Side-chain substitutions in an antibody Fv directed at bacterial Endonuclease V

The site on bacterial Endonuclease V posed the problem of covering a largely nonpolar helical surface, rich in leucine and alanine, while accommodating the glutamate and glutamines at its rim. All structures and binding effects described here were inferred by computation, and none was observed experimentally.

Target sequence: MLVALDVDYRVQGASAAGVVFRHWTDAAPARTCGAWVAQVEPYEPGAFFRRELPCLLAVLAEVQAPLRTVIVDGYVWLGEGEPGLGAHLHRALGGQVPVVGVAKKPFRAAPAVPVVRGGSQQPLFVTAIGTDTQAAAAQVAAMHGPHRLPTLLKLADRACRDAPTP

Starting Fv: VH: QVQLVQSGAEVKKPGASVKVSCKVSGYNSILYITHWVRQAPGKGLEWMGGFSLVKNKAIYAQKFQGRVTMTEDTSTDTAYMELSSLRSEDTAVYYCATSPFSTRFSARFRPWGRGTLVTVSS VL: QSALTQPPSASGSPGQSVTISCTGTSSNIGNSKYVSWYQQHPGKAPKLMIYEVSKRPSGVPDRFSGSKSGNTASLTVSGLQAEDEADYYCSSDDSSTKTIVFGTGTKVTVL

The predicted pose of the binder on its target:
Amino acid sequence: MLVALDVDYRVQGASAAGVVFRHWTDAAPARTCGAWVAQVEPYEPGAFFRRELPCLLAVLAEVQAPLRTVIVDGYVWLGEGEPGLGAHLHRALGGQVPVVGVAKKPFRAAPAVPVVRGGSQQPLFVTAIGTDTQAAAAQVAAMHGPHRLPTLLKLADRACRDAPTP
Amino acid sequence: QVQLVQSGAEVKKPGASVKVSCKVSGYNSILYITHWVRQAPGKGLEWMGGFSLVKNKAIYAQKFQGRVTMTEDTSTDTAYMELSSLRSEDTAVYYCATSPFSTRFSARFRPWGRGTLVTVSS
Amino acid sequence: QSALTQPPSASGSPGQSVTISCTGTSSNIGNSKYVSWYQQHPGKAPKLMIYEVSKRPSGVPDRFSGSKSGNTASLTVSGLQAEDEADYYCSSDDSSTKTIVFGTGTKVTVL
């Protein structure tokens, strides 16, 4: 299984969502999972992962299936050897599960592979750990949908935004 | 899916310690909180504490504070509960159980181990 | 820390309904979203029947339902069957201590 993750921060806490699917090219999820995080860590400039990582782990705990790849909204690497959100997640999962980062905005030092999709001239920026980055970028390019952002990544964003505050 | 295999029954004398193991298999242990719950013969369930790998921290029920230590060995995916200064009223079945990781412990225990009988007698 | 209070026993005939109460405080029932219920047959480990007040895990029949009002949570077993004869425990988190507590237990007898 693969899972695409996203988090929506609110005044009362955070809504995390996971979109679970079988194949990179799937048009629909096998299922969607969610988790509410009531006690969100304070924002720390330069350490964004400290806030988001517990939210990702909470929704990953709801997946309850073997994972071949986890997809995050952001960077695995912020620079050569400089860990981002995805690298911290990979380490937290024991280094056993590949993590692919798909970012919408460039980050100058990041060793990202640009992916142009859906007639947009603004690329997505792909980084990876535990798998080849060029192979991951090819898979992101092949994901379902006519737009810059793949169908299932857009669904992850909508799922976390649409979940009601408990 | 996730399976919990507990160590076998133990017989101990008052004042001794016991260390019960719970091997977690079938997935990544960081995504779960391991809890310990005991049940004396003919009595109800009693939560003893839980251990979070994410926080590398245990929280214990007040009754057991100072006598219990809960740890987890990630190289073997095995959780441990050690209870010291045993008394006859510590005779019970000791269960491990898991809940999904959350930043605050939630009462959602699935699966459970089969239990480990600890008998404390003179 | 106090246990959550449950009636020691409850009974009903086959096909009837039984409701079990679980009473606590605002810190462990009233304000908690994480009330759960467990069924235990003799010699067996407990089985999760209800979590997050009213959600059923996969494999649990819909004749088991949960609710909460004020500082009291309730488990209802409708359409009683012989296999429902067991001990039932509630559990919740306590927001003030950040610990978990179980109820005192209820033995359900099917007449």

Numbering runs sequentially along each chain, and antibody residues are marked heavy or light. Initially, CDR-H1 lay against target L57, L60, A61, A92 and L93, and heavy V54 met target L57. CDR-H3 covered target P54, L57, A58 and A61, with heavy R108 forming a salt bridge to target E62. Light K33 rested on target P166. Each variant was built from and compared with the incumbent, the best design up to that point.

Variant 1 combined P to F at heavy position 100 with T to H at heavy 103. The proline had rested on target A61, and the threonine had grazed target V37, Q39 and P54. The variant underperformed badly in silico. No reliable binding mode emerged. The larger rings may have crowded the helix, or losing proline may have loosened CDR-H3.

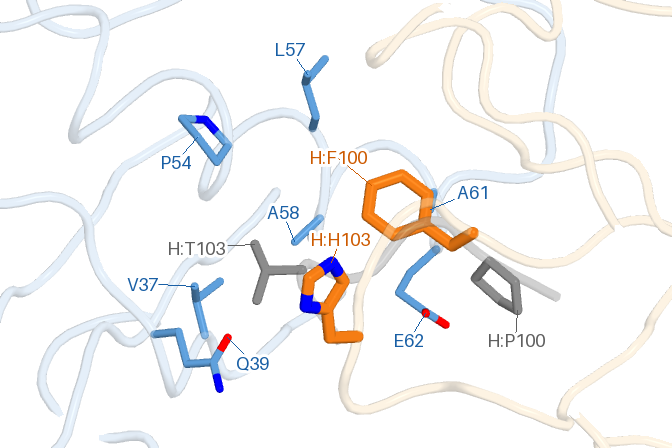
Heavy P100F and T103H near target V37, P54 and A61, with old side chains gray, new ones orange and target residues blue. Each close-up shows one of several predicted models, with close polar atoms joined by dashes; the text goes by what most predictions agree on, which may be fewer bonds.

Variant 2 made three heavy substitutions: N to S at 28, P to H at 100 and R to F at 104. Heavy N28 had touched target L93 and hydrogen-bonded to its backbone, heavy P100 had met target A61, and heavy R104 had lacked a stable partner. A large predicted loss followed, and the complex could not be modelled with confidence. The proline's removal was again a suspect, though not an isolated one.

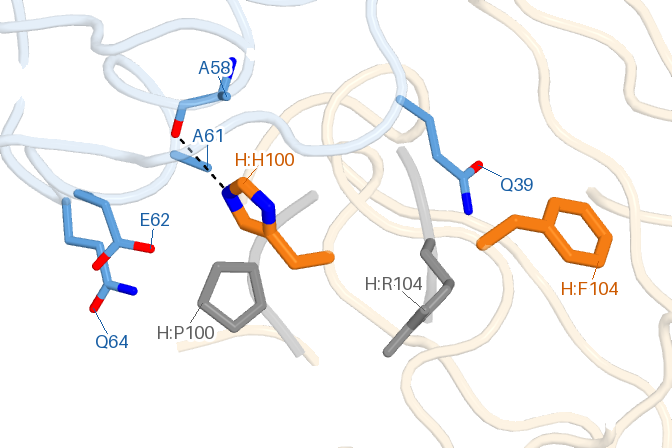
Heavy P100H and R104F near target Q39, A61 and E62.

Variant 3 paired N to E at heavy 28, beside target L93, with L to V at heavy 31, where leucine had nestled among target L57, L60, A61 and L93. The pair was predicted to impair binding severely, leaving the placement uncertain. Valine may have been too short for this patch, and glutamate cannot donate a side-chain hydrogen bond as asparagine can.

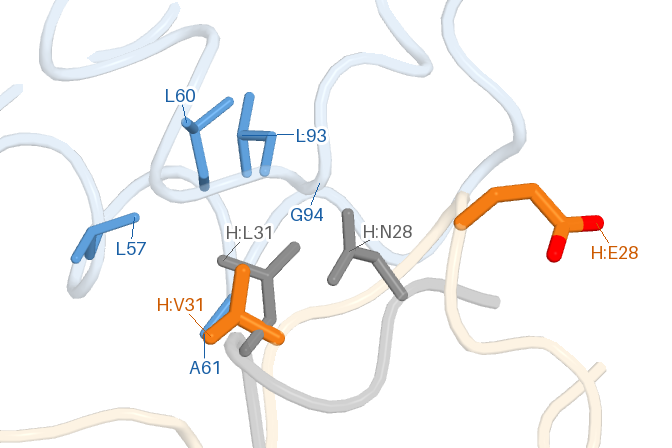
Heavy L31V and N28E, overlaid on the incumbent's pose, with target L57, L60, A61 and L93.

Variant 4 carried only T to L at heavy 103, which had brushed target V37, Q39 and P54. This was predicted to be very harmful, and no dependable pose remained. Such light contacts hardly explained the effect, but threonine's small size, branching or hydroxyl might have supported the loop's shape.

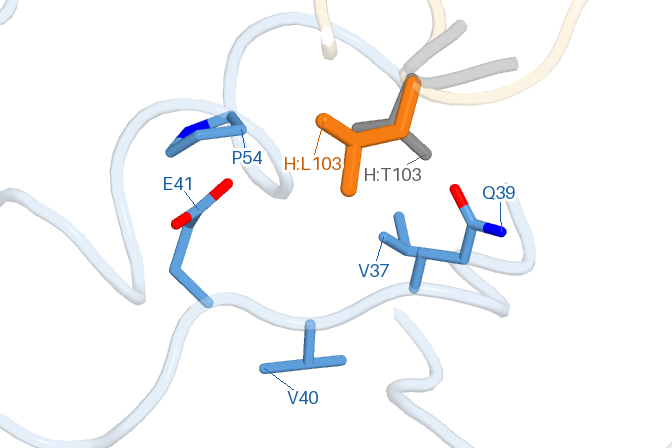
Heavy T103L, overlaid on the incumbent's pose, with target V37, Q39 and P54.

Variant 5 joined L to H at heavy 31, on the target's leucine patch, with T to S at heavy 103, near target V37. Predicted binding diminished sharply, and the orientation of the Fv was unresolved. A polar imidazole plausibly suited the patch poorly, although the serine could also have contributed.

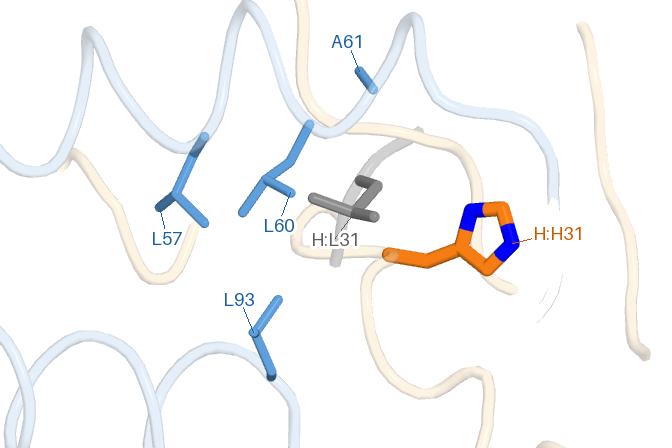
Heavy L31H with target L57, L60, A61 and L93.

Variant 6 introduced N to F at heavy 28, L to W at heavy 31 and K to S at light 98. Both heavy residues had touched target L93, whereas the lysine had made no lasting contact. The result was a large predicted loss without a credible complex. The aromatic rings may have been too bulky to settle against the helices.

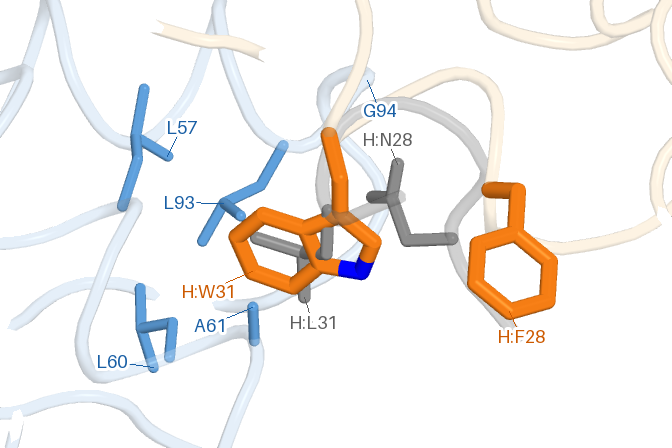
Heavy L31W and N28F with target L57, L60, A61 and L93.

Variant 7 altered heavy N to T at 28, L to V at 31 and Y to R at 32. The first two had bordered target L93, and the tyrosine had skimmed target Q64. This design fell far below the incumbent in silico and could not be placed reliably. The shortened side chain at heavy 31, shared with variant 3, was one possible cause.

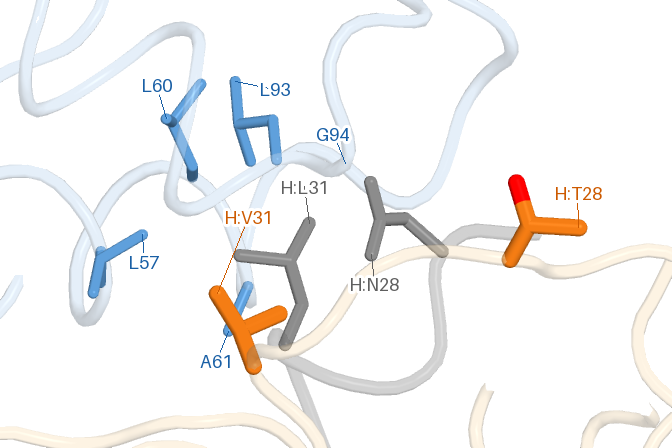
Heavy L31V and N28T, overlaid on the incumbent's pose, with target L57, L60, A61 and L93.

Variant 8 comprised I to M at heavy 30, L to K at heavy 31 and K to A at light 98. The isoleucine had lain against target A92 and L93, the leucine had covered the adjoining patch, and the lysine had been unengaged. The set was predicted to impair binding greatly, with no trustworthy pose. Burying a charge among the target's leucines would probably have been costly.

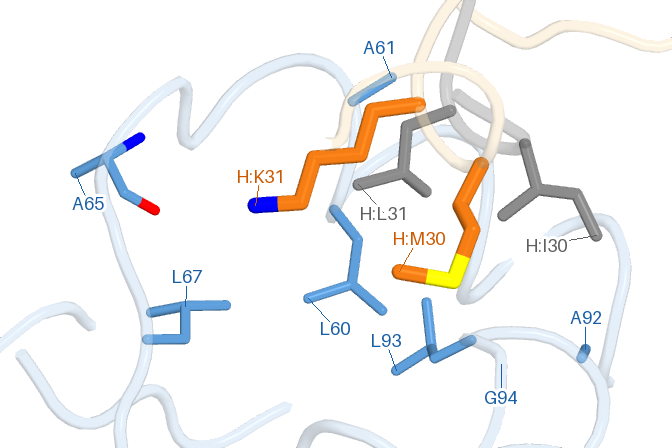
Heavy L31K and I30M, overlaid on the incumbent's pose, with target L60, A61, A92 and L93.

Variant 9 reversed a charge through R to E at heavy 104, which had no persistent target contact. It outperformed the starting design in silico and became the incumbent. The glutamate only grazed target Q39, so altered electrostatics or loop conformation seemed a likelier explanation than direct contact.

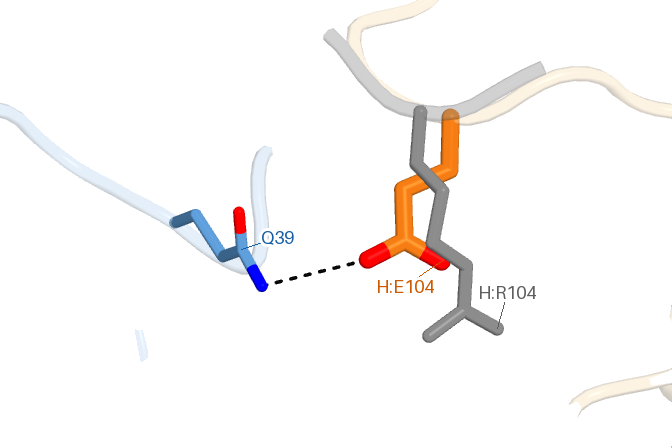
Heavy R104E with target Q39.

Variant 10 added K to E at heavy 55, F to Y at heavy 101 and K to G at light 98. Neither lysine had engaged the target, while the phenylalanine lay on target L57 and A58. Together they gave a predicted gain, and all were carried forward. The tyrosine kept those contacts and also reached target P54, while the other new residues stayed out of contact. Ring packing or reduced positive charge might have helped, but the contributions could not be separated.

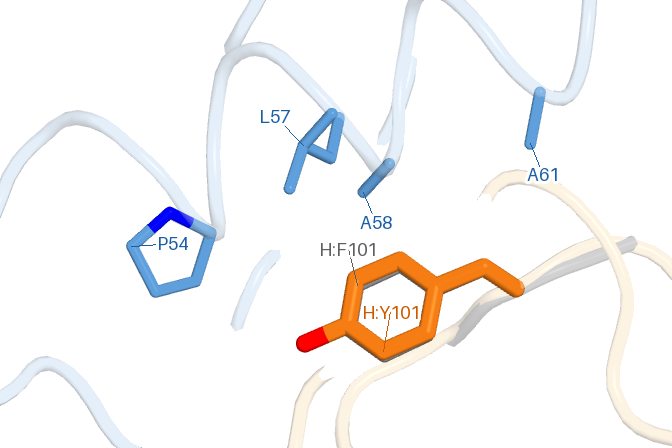
Heavy F101Y with target P54, L57 and A58.

Variant 11 coupled Y to L at heavy 27, which had no steady partner, with Y to F at heavy 101, over target P54, L57 and A58. Binding was predicted to diminish. The phenylalanine touched the same residues and the leucine gained no partner, so contacts did not explain the loss. Either the hydroxyl at heavy 101 or support of CDR-H1 by heavy Y27 may have mattered.

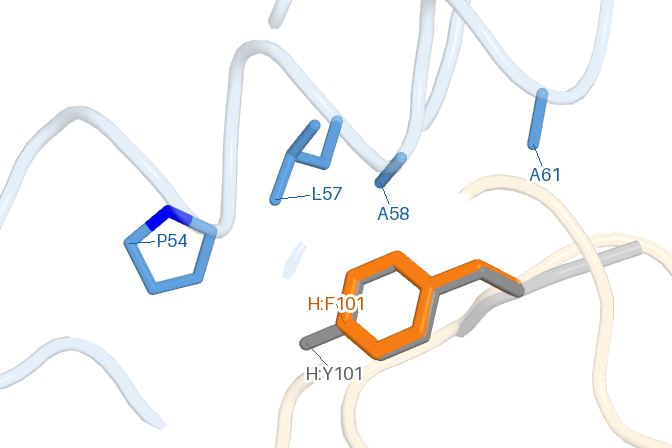
Heavy Y101F with target P54, L57 and A58.

Variant 12 tested N to L at heavy 28, where the asparagine still touched target L93 but no longer showed its hydrogen bond. The substitution was predicted to be harmless, with no clear benefit, and the incumbent stood. Leucine met target L93 and Q96, suggesting that this edge accepted either an amide or an aliphatic group.

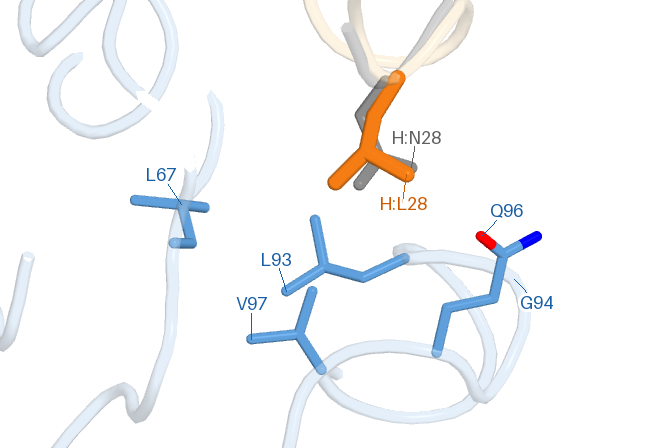
Heavy N28L with target L93 and Q96.

Variant 13 changed heavy Y to V at 27, L to M at 31 and E to N at 104. The tyrosine had been unengaged, the leucine had contacted target L57, L60, A61 and L93, and the glutamate had brushed target A38 and Q39. The predicted loss was large, and no convincing arrangement was found. Flexible methionine may have fitted less well than branched leucine, but the helpful glutamate had also been removed.

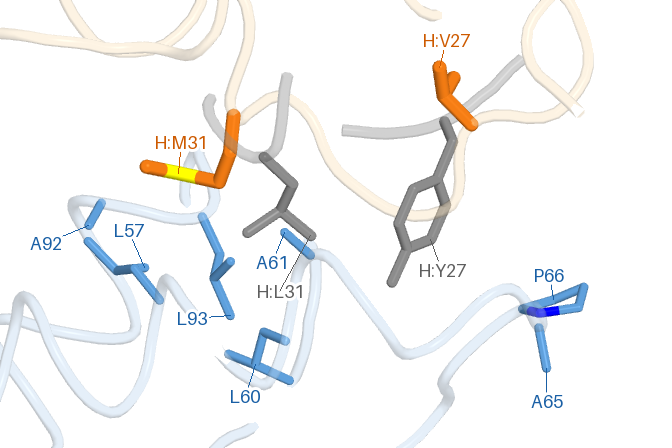
Heavy L31M and Y27V with target L57, L60, A61 and L93.

Variant 14 combined L to F at heavy 31, on the same patch, with Y to Q at heavy 32, which had lightly touched target Q64. It underperformed heavily in silico, its pose undetermined. Because phenylalanine is also nonpolar, shape may have mattered at heavy 31, unless the lost tyrosine was responsible.

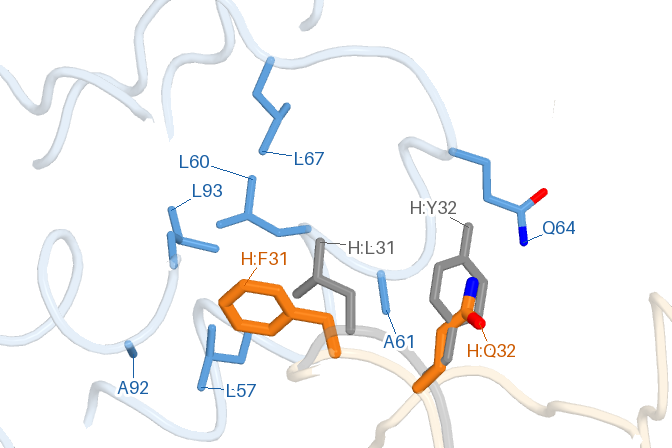
Heavy L31F and Y32Q, overlaid on the incumbent's pose, with target L57, L60, A61 and Q64.

Variant 15 paired N to L at heavy 28, against target L93, with D to R at light 93, which had no regular target contact. The pair was predicted to boost binding and was adopted. The leucine stayed on target L93, and the arginine found no stable partner. Since the leucine alone had been neutral, the gain pointed to the arginine, perhaps acting indirectly or together with the leucine.

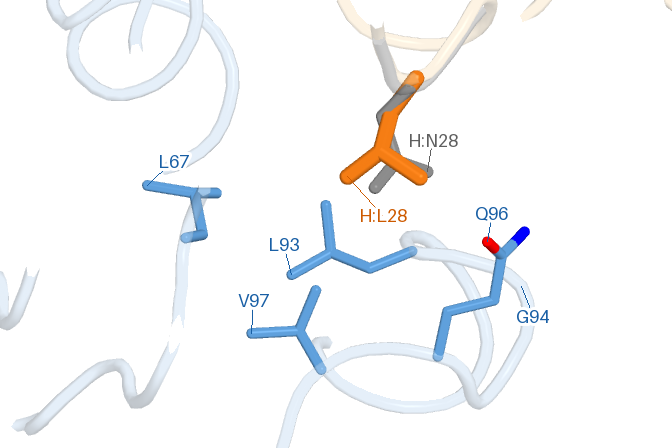
Heavy N28L with target L93 and Q96.

Variant 16 made heavy S to T at 29, I to V at 30 and L to K at 53. Only the isoleucine had engaged the target, at A92 and L93. Predicted binding was essentially unchanged, and the incumbent was retained. Valine kept target L93 but lost A92, and the threonine and lysine made no steady contact. Meanwhile, heavy Y27 met target P66 and hydrogen-bonded to the backbone of target L67, and heavy L28 reached target V97, possibly offsetting the smaller side chain.

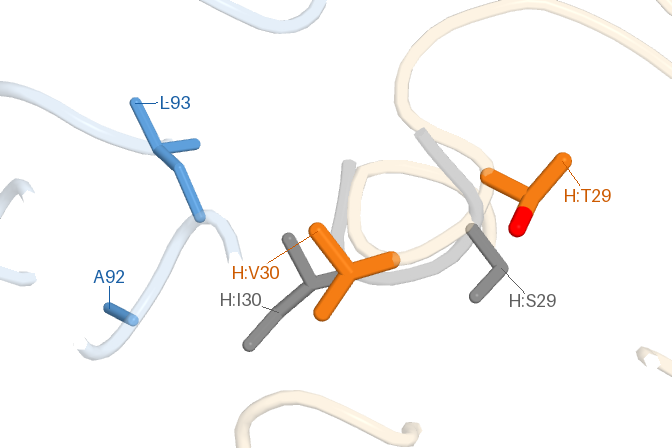
Heavy I30V and S29T with target A92 and L93.

Variant 15 was the best design overall, with a confidently modelled interface, and it far outperformed the start in silico. It carried heavy L28, E55, Y101 and E104, with light R93 and G98.

Final Fv: VH: QVQLVQSGAEVKKPGASVKVSCKVSGYLSILYITHWVRQAPGKGLEWMGGFSLVENKAIYAQKFQGRVTMTEDTSTDTAYMELSSLRSEDTAVYYCATSPYSTEFSARFRPWGRGTLVTVSS VL: QSALTQPPSASGSPGQSVTISCTGTSSNIGNSKYVSWYQQHPGKAPKLMIYEVSKRPSGVPDRFSGSKSGNTASLTVSGLQAEDEADYYCSSRDSSTGTIVFGTGTKVTVL

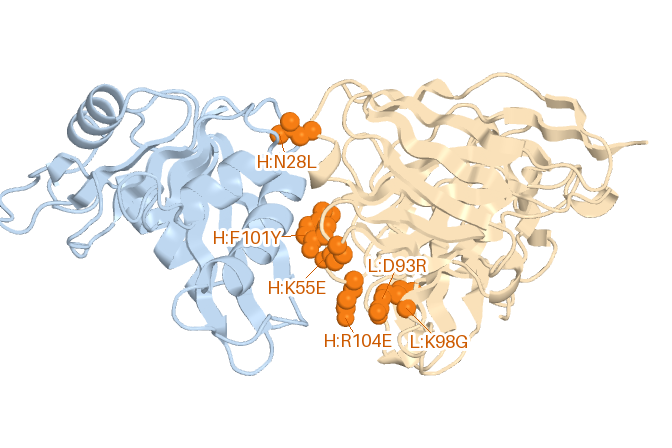
The final complex, with the target pale blue, the Fv pale orange and side chains differing from the start as orange spheres.

The predictions favored a compact, nonpolar heavy-chain surface: leucine at heavy 31 on target L57, L60 and A61, proline at heavy 100 on target A61, and an aromatic ring, tyrosine in the best design, at heavy 101 over target P54, L57 and A58. Heavy V54 on target L57, heavy T103 on target V37 and the salt bridge from heavy R108 to target E62 completed this core, although heavy V54 and R108 were never varied. Near target L93, heavy 28 tolerated asparagine or leucine, and heavy 30 isoleucine or valine. Away from the core, glutamate at heavy 104 and arginine at light 93 were favored for reasons the contacts left unclear. The predictions argued against leucine at heavy 103, large rings at heavy 100 and every tested replacement of heavy L31, with the caveat that heavy 31 and 100 were only ever changed alongside other positions.